Student: What is the starting design, and how does it sit on its target?

Tutor: It is an antibody Fv directed at the TetR-family regulator of the CmeABC multidrug efflux system from Campylobacter avium. All structures and binding effects here are computed, not measured.

The target sequence is: MEKLSEKTLQRQAKIKQVALNMFLEKGYEATNLKDIVKLSGGSLSSIYAAYQSKENLFMELVKDRIEKDMQNIKKIANQKYDNVYDFLLNIATYMIKTLNDKESIGLIKIVHSRIYSPNSNILKMLKEFENDYTIELIQEAFKRFDADFAVKNANLLAHMFLDTIRIQCLYRITLREERIMSKEEQDNLARFIVDFFTKTRY

The starting design is: VH: QVQLQQSGPGLVKPSQTLSLTCTVAGGSISSGKIWWSWIRQPAGKGLEWIGRILGRESIDYNPSLKSRVTISVDTSKNQFSLRLSSVTAEDTAVYYCARIWGYNKFVNFGMDVWGKGTTVTVSS VL: AIRMTQSPSSLSASVGDRVTITCQASQDVEAIVNWYQQKPGKAPKLLIYVAEILFTGVPSRFSGSGFGTDFTFTISSLQPEDIATYYCQQSLHLPWTFGQGTKLEIK

Folding the sequences together gives this model.
């Protein structure tokens, strides 16, 4: 196992920040590693030796965002809650906020536009980034319901909960080109979804 | 130091299946980080990439051969193999196995370790 | 598939000469081009990756450059042991593809 020096980590962070800005401003197709190096510094060969491709560098940005969101979900999950409603509301509120963030939207649009491109590894890389933490967390919440149907079907209900949040946020932006929700709209959506899943008679 | 040892018959009749094996010495085929590749070269001609395999996880084939080619691993023998079905005279070539070197499954470059080659003739 | 076109297809040069081989990709391959040396009866040997980085143990008289679609391989001072066929190869997009080769002979 090789440790990266602090100087190397700082250079990688600068490359990633320049890359993120360029991808969001110019789009994926118009961005190349040569232009990134011009702004970030370093040699062209060193960035290609580190990442090999524009796609790999882009997916490192996606990976970093996924890990950041996972850490924040863990923080939310480790707080104390009086009931399952407040727990699910805090998770839903965070997820909806993330899916209405300009950086997240920009990255998600690029992923969707590239995921089935010939010779793309994006789908394989997304599967490498997959983890079960969030789904298992929500599943355990449904297992605490006072209803046999919800307990028995906790996995499916957890998937439905997460998918409802994803579709309500992403479908609007990616397919309908609608504006980002206001904070009030986000909070209303979070409460509506959590009300639906917690107040449904199972 | 990784070395690649090739085995398999050098003469195959038309319409039969060509079968070659590459044994890895000094490394593990099951690591999940290293791709292993097959390449062929007709006499006096250039190189054609056939495909690659990553342990038991993933396989990529050249589309020009995909309908006839199978690459597989045998982790117990530390081997990977090439099968090419329905061969014709056009499949006569030297066949090489190779290691693809790189940092991981997504960051990889050229082929740094090659077998010595197996001359395969397809003749009735 | 991305076509890799080498020029010239063959050449002869004297010991000590500077030798240049070019390779053109039919599509943008960024910097992800490798160069191989193949001596008669032997397997290819990796010389250069990422267009310009020498592989371990490769003599410094070999060099490469290029980006996008146009790539160059150079031997700064040709040696007798450099008789071989040289291949470029892109390894950015599947299927991986090689140039048709450049046969180098010494006068």

Numbering runs sequentially along each chain. Binder residues carry HC or LC, for heavy or light chain, and unprefixed residues are the target's.

LC Glu30, LC Ala31, LC Ile32, LC Val50 and the framework residue LC Phe67 gather around Tyr48, while LC Glu52 and LC Ile53 meet Ser45 on the same helix. Both chains touch Gln52 in a nearby loop. From CDR-H3, HC Phe106 lies against the helix running from Asn121 to Glu128, and HC Lys105 forms a salt bridge with Glu128.

Student: How does the substitution LC I53Y affect binding strength?

Tutor: Predicted binding strength decreases. In CDR-L2, LC Ile53 rests against Ser45, but with tyrosine the binder has no reliable placement. The large ring may not fit so close to the helix. The starting sequence remains the working design.

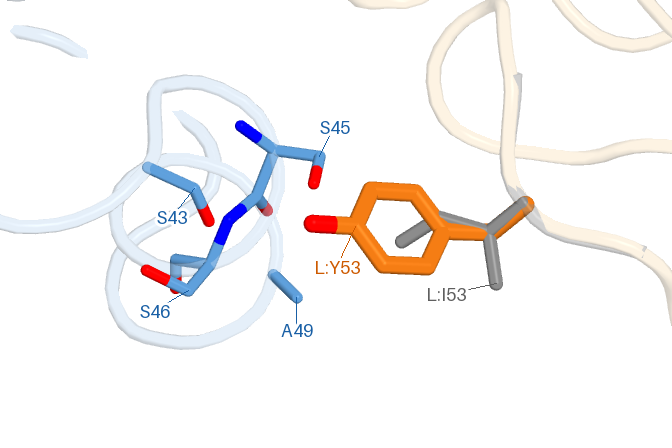
LC I53Y laid onto the earlier pose near Ser43, Ser45, Ser46 and Ala49, with the old side chain gray, the new one orange and target residues blue. Here and below, any dashes link polar atoms that lie close in one sampled model; the discussion ignores those that don't recur across predictions.

Student: Does LC I53V leave binding better or worse than in the working design?

Tutor: Worse, by prediction, so it is dropped. The pose is again uncertain. Valine keeps isoleucine's branching but is a carbon shorter, so this spot by Ser45 seems to need a particular reach as well as limited bulk.

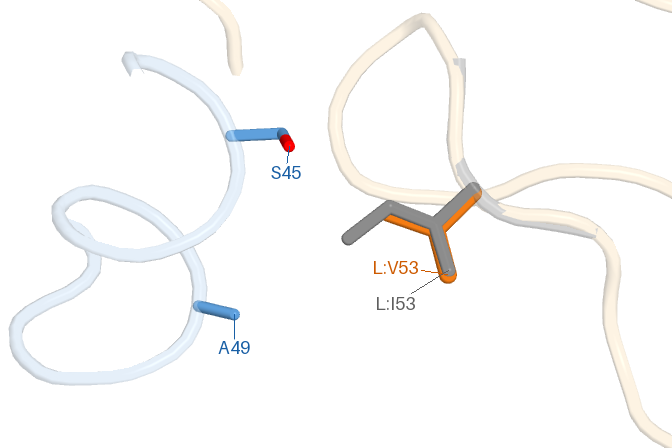
LC I53V laid onto the earlier pose, with Ser45 and Ala49.

Student: Would LC I32P make a stronger or a weaker candidate?

Tutor: Weaker, the prediction suggests, and it is not kept. LC Ile32 in CDR-L1 touches both Tyr48 and Gln52, whereas the proline variant finds no settled pose. Proline offers less reach and constrains the backbone, and either could spoil the fit.

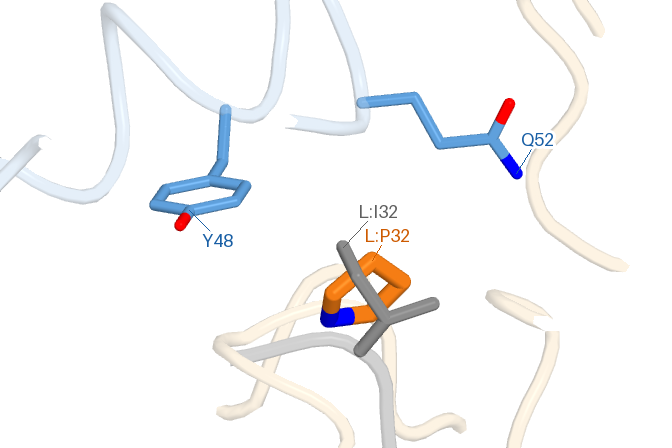
LC I32P with Tyr48 and Gln52.

Student: What is the impact of LC E30H?

Tutor: Predicted binding strength falls sharply, so glutamate stays. LC Glu30 lies against Tyr48 and hydrogen-bonds to it, but with histidine the placement becomes unreliable. A carboxylate is a good acceptor for a tyrosine hydroxyl, and a shorter, mostly neutral ring probably cannot reproduce that arrangement.

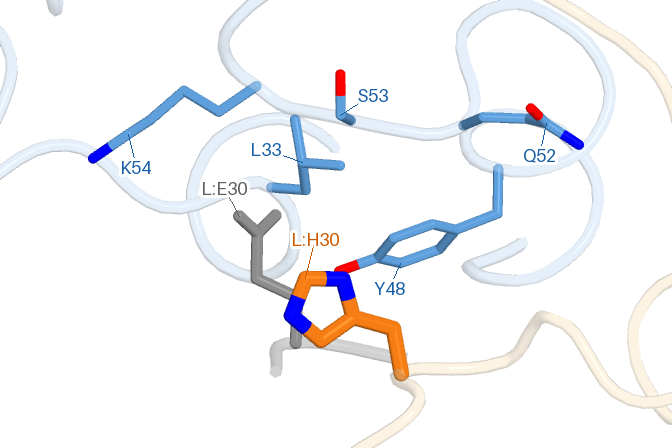
LC E30H with Leu33, Tyr48, Gln52, Ser53 and Lys54.

Student: Is binding better or worse with LC A31W?

Tutor: Far worse, as modelled, so alanine stays. The methyl group of LC Ala31 sits against Tyr48. Tryptophan yields no dependable pose, probably because there is too little room for its double ring.

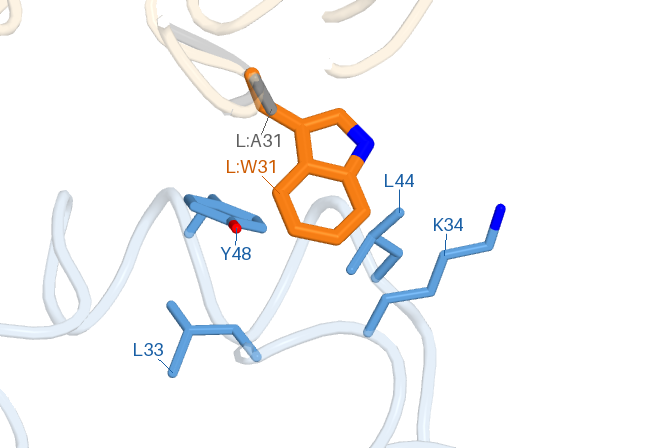
LC A31W laid onto the earlier pose, with Leu33, Lys34, Leu44 and Tyr48.

Student: Would the LC S91A variant be stronger or weaker?

Tutor: Neither; it is predicted to be about equivalent, and the working design stands. LC Ser91 in CDR-L3 makes a backbone hydrogen bond to Gln52, which the alanine only grazes. Meanwhile HC Ser58 gains a hydrogen bond to Lys124, perhaps offsetting the loss.

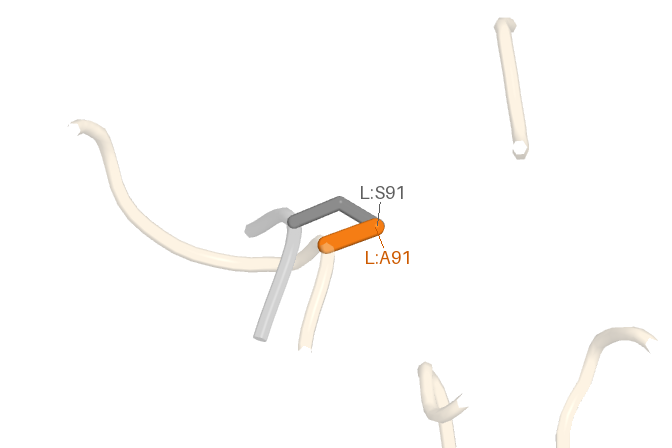
LC S91A, with no target residue close enough to be drawn.

Student: What does LC P95F do to binding strength?

Tutor: Predicted binding is essentially unaffected, so proline is retained. Neither residue makes lasting contact with the target from this CDR-L3 position, so the added ring seems to have nothing to contribute.

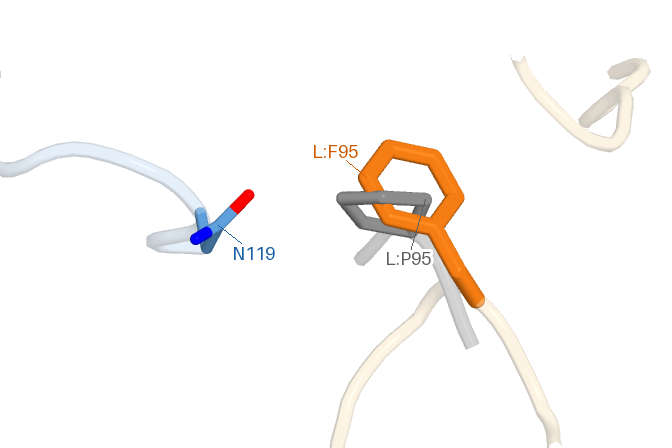
LC P95F with Asn119.

Student: Does LC I53N bind better or worse than the working design?

Tutor: Worse, according to the prediction, and it is set aside. The contact with Ser45 gives way to an uncertain pose. An amide could in principle hydrogen-bond to serine, but isoleucine's particular nonpolar shape appears more useful.

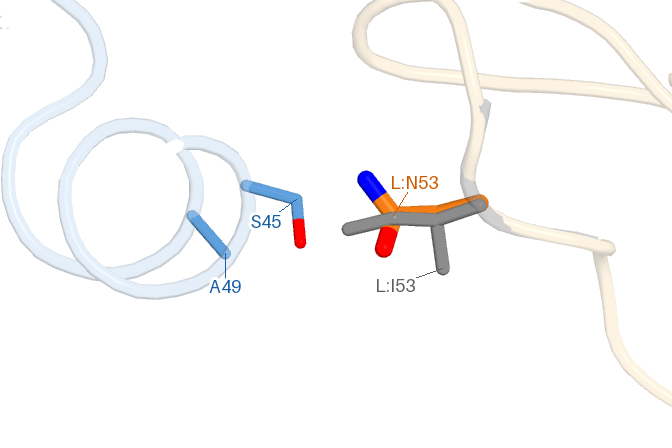
LC I53N laid onto the earlier pose, with Ser45 and Ala49.

Student: Would HC D112G be a stronger or a weaker candidate?

Tutor: Stronger, the modelling suggests, and it becomes the working design. Neither aspartate nor glycine at this CDR-H3 position steadily touches the target, and HC Lys105 even loses its close packing with Glu128, though the salt bridge remains. The contacts don't explain the gain. Removing a charge or freeing the backbone may help the loop settle.

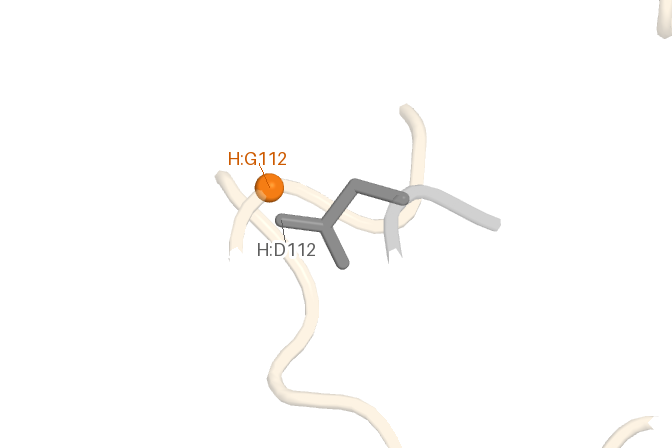
HC D112G, with no target residue near enough to be drawn.

Student: What is the effect of HC F106Y?

Tutor: Predicted binding strength increases, and this substitution is carried forward too. Tyrosine keeps the backbone hydrogen bond to Asn56 and the contacts with Asn121, Met125 and Glu128, and adds a hydrogen bond to Glu128. A hydroxyl suits that carboxylate, which probably outweighs both the lost contact with Lys124 and the closer approach of HC Lys105 to that like-charged residue.

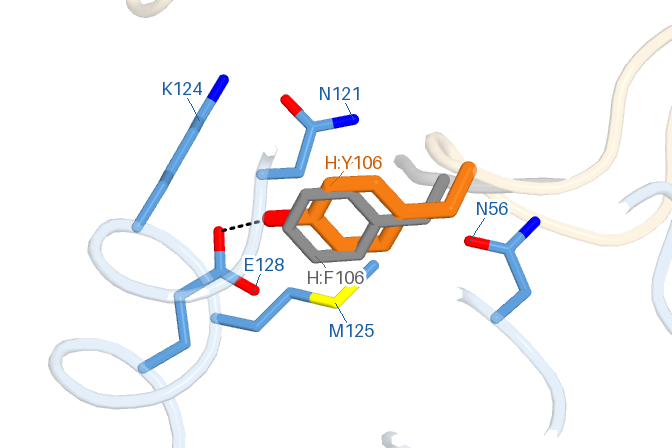
HC F106Y with Asn56, Asn121, Lys124, Met125 and Glu128.

Student: Does LC H93F leave binding better or worse?

Tutor: Much worse, in the prediction, so histidine stays. LC His93 in CDR-L3 has no steady contact, while phenylalanine reaches Asn119 and the binder shifts. LC Glu30 picks up contacts with Ser53 and Lys54, but HC Lys105 loses its salt bridge to Glu128. That loss may cost more than the new contacts and the easing of nearby like charges return.

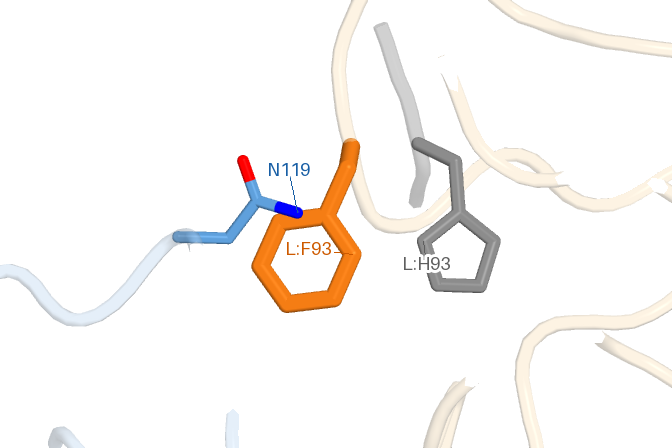
LC H93F with Asn119.

Student: Would LC I32V give a stronger or a weaker binder?

Tutor: Far weaker, by prediction, and it is discarded. Where isoleucine touches Tyr48 and Gln52, valine leaves the pose unresolved. As with proline, a shorter side chain may fail to fill the space.

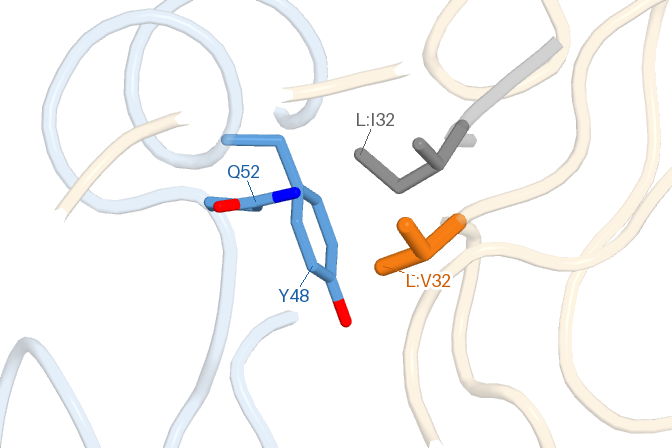
LC I32V with Tyr48 and Gln52.

Student: How does LC I53P change binding strength?

Tutor: Predicted strength drops steeply, so isoleucine stays. Proline hardly reaches Ser45, and the binder moves. HC Val107 now meets Ala49, LC Gln27 hydrogen-bonds to Asn119 and LC Asp28 pairs with Lys54, but the salt bridge from HC Lys105 to Glu128 is gone. Isoleucine's fit at Ser45 seems to help position the whole Fv.

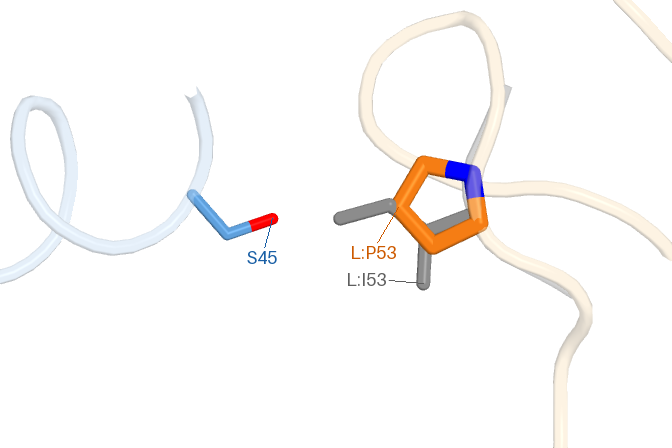
LC I53P with Ser45, the old binder laid onto the new pose.

Student: Is HC Y106D better or worse for binding?

Tutor: Worse, as computed, so tyrosine is kept. The binder adopts a different pose, in which aspartate merely brushes Gln52 and has none of tyrosine's contacts with Asn56, Asn121, Met125 or Glu128. It lacks a ring to cover the helix, and Glu128 would probably repel its charge.

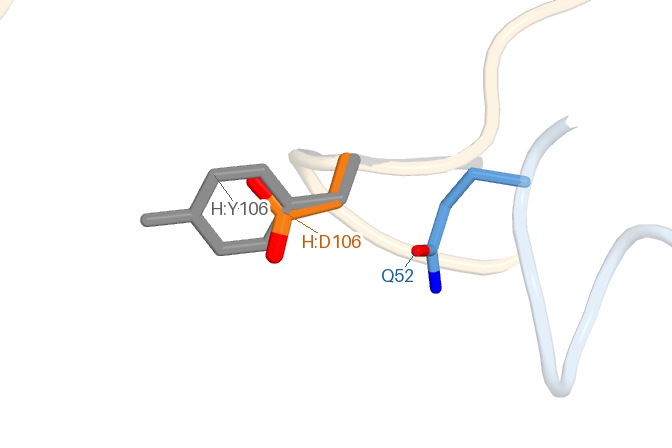
HC Y106D with Gln52, the old binder laid onto the new pose.

Student: Would LC E30L be a stronger or a weaker candidate?

Tutor: Much weaker, the prediction indicates, and it is not adopted. No trustworthy pose emerges. Leucine offers nonpolar surface but cannot hydrogen-bond to Tyr48 with its side chain. Taken with the histidine result, this suggests that glutamate's charge and reach matter.

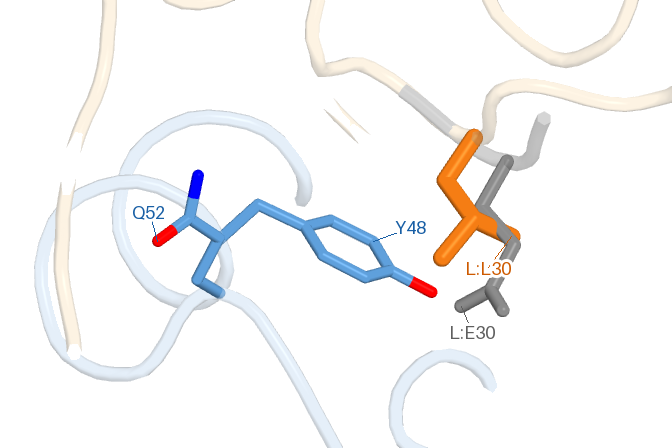
LC E30L with Tyr48 and Gln52.

Student: What impact does HC K105R have?

Tutor: Predicted binding strength is about unchanged, so lysine remains. Arginine keeps the salt bridge to Glu128 and the uneasy closeness to Lys124. HC Tyr106 regains contact with Lys124, and HC Glu57 no longer sits near the like-charged Glu128, with no clear net benefit. Either long, positive side chain appears to serve.

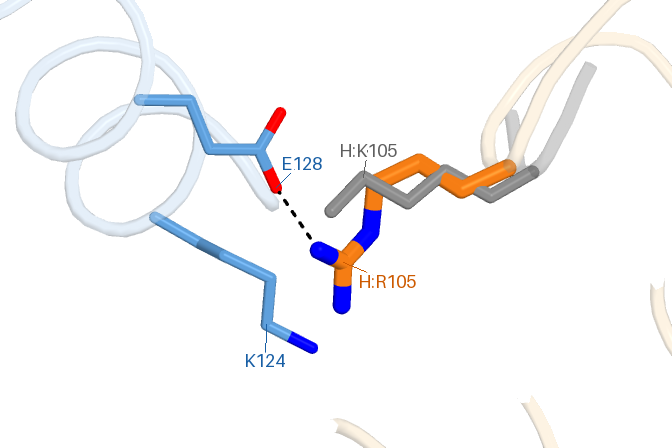
HC K105R with Lys124 and Glu128.

Student: Does HC Y103G leave binding better or worse than in the working design?

Tutor: Better, by prediction, and it joins the working design. HC Tyr103 touches Met1 at the target's N-terminus, whereas glycine only skims Gln52. The pose shifts, and HC Asn104 now lies against Gln52 and hydrogen-bonds to it. HC Tyr106 gains contact with Lys124 but gives up its bond to Asn56 and its packing with Glu128, while HC Glu57 is no longer close to Glu128. Losing the bulky ring plausibly lets CDR-H3 seat more comfortably.

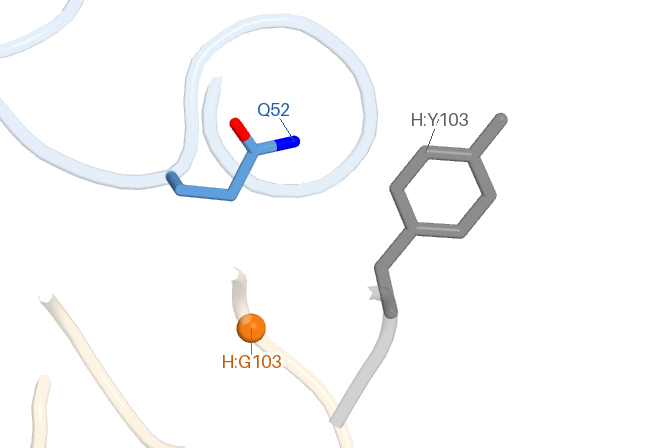
HC Y103G with Gln52, the old binder laid onto the new pose.

Student: Which design comes out best overall?

Tutor: The one carrying HC Y103G/F106Y/D112G, with the light chain unchanged. It is predicted to bind far better than the start, and its interface is modelled with confidence.

Its sequence is: VH: QVQLQQSGPGLVKPSQTLSLTCTVAGGSISSGKIWWSWIRQPAGKGLEWIGRILGRESIDYNPSLKSRVTISVDTSKNQFSLRLSSVTAEDTAVYYCARIWGGNKYVNFGMGVWGKGTTVTVSS VL: AIRMTQSPSSLSASVGDRVTITCQASQDVEAIVNWYQQKPGKAPKLLIYVAEILFTGVPSRFSGSGFGTDFTFTISSLQPEDIATYYCQQSLHLPWTFGQGTKLEIK

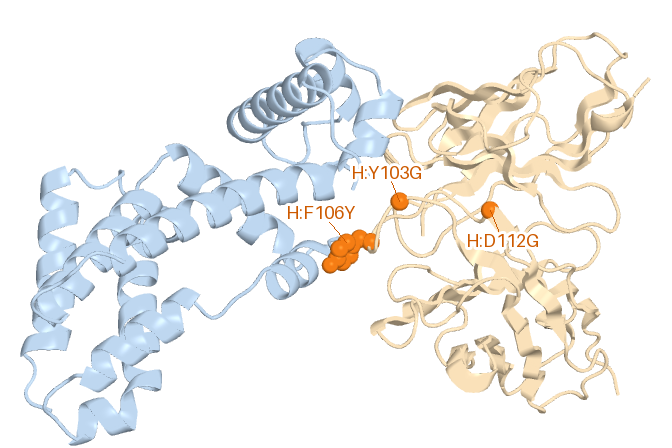
The whole final complex, with the target pale blue, the binder pale orange and the side chains that differ from the start as orange spheres.

Student: So what does this target want from a binder?

Tutor: The predictions favor a close fit around Tyr48: a hydrogen-bonding glutamate at LC 30, which finally also reaches Lys54, a small alanine at LC 31, and isoleucine at LC 32. LC Val50 and LC Phe67 complete that patch, though neither is varied here. Beside Ser45, isoleucine at LC 53 is preferred to every alternative tried.

At Glu128, they favor lysine or arginine at HC 105 for the salt bridge, and tyrosine at HC 106 to donate a hydrogen bond while covering Asn121, Lys124 and Met125. Gln52 is held by HC Asn104 and HC Phe109. Glycine is favored at HC 103 and HC 112, possibly for the freedom it gives CDR-H3.

They argue against bulk at LC 31, trimming either isoleucine, removing the carboxylate at LC 30, aspartate at HC 106 and phenylalanine at LC 93. New contacts elsewhere look like a poor trade when the shifted pose gives up the salt bridge to Glu128.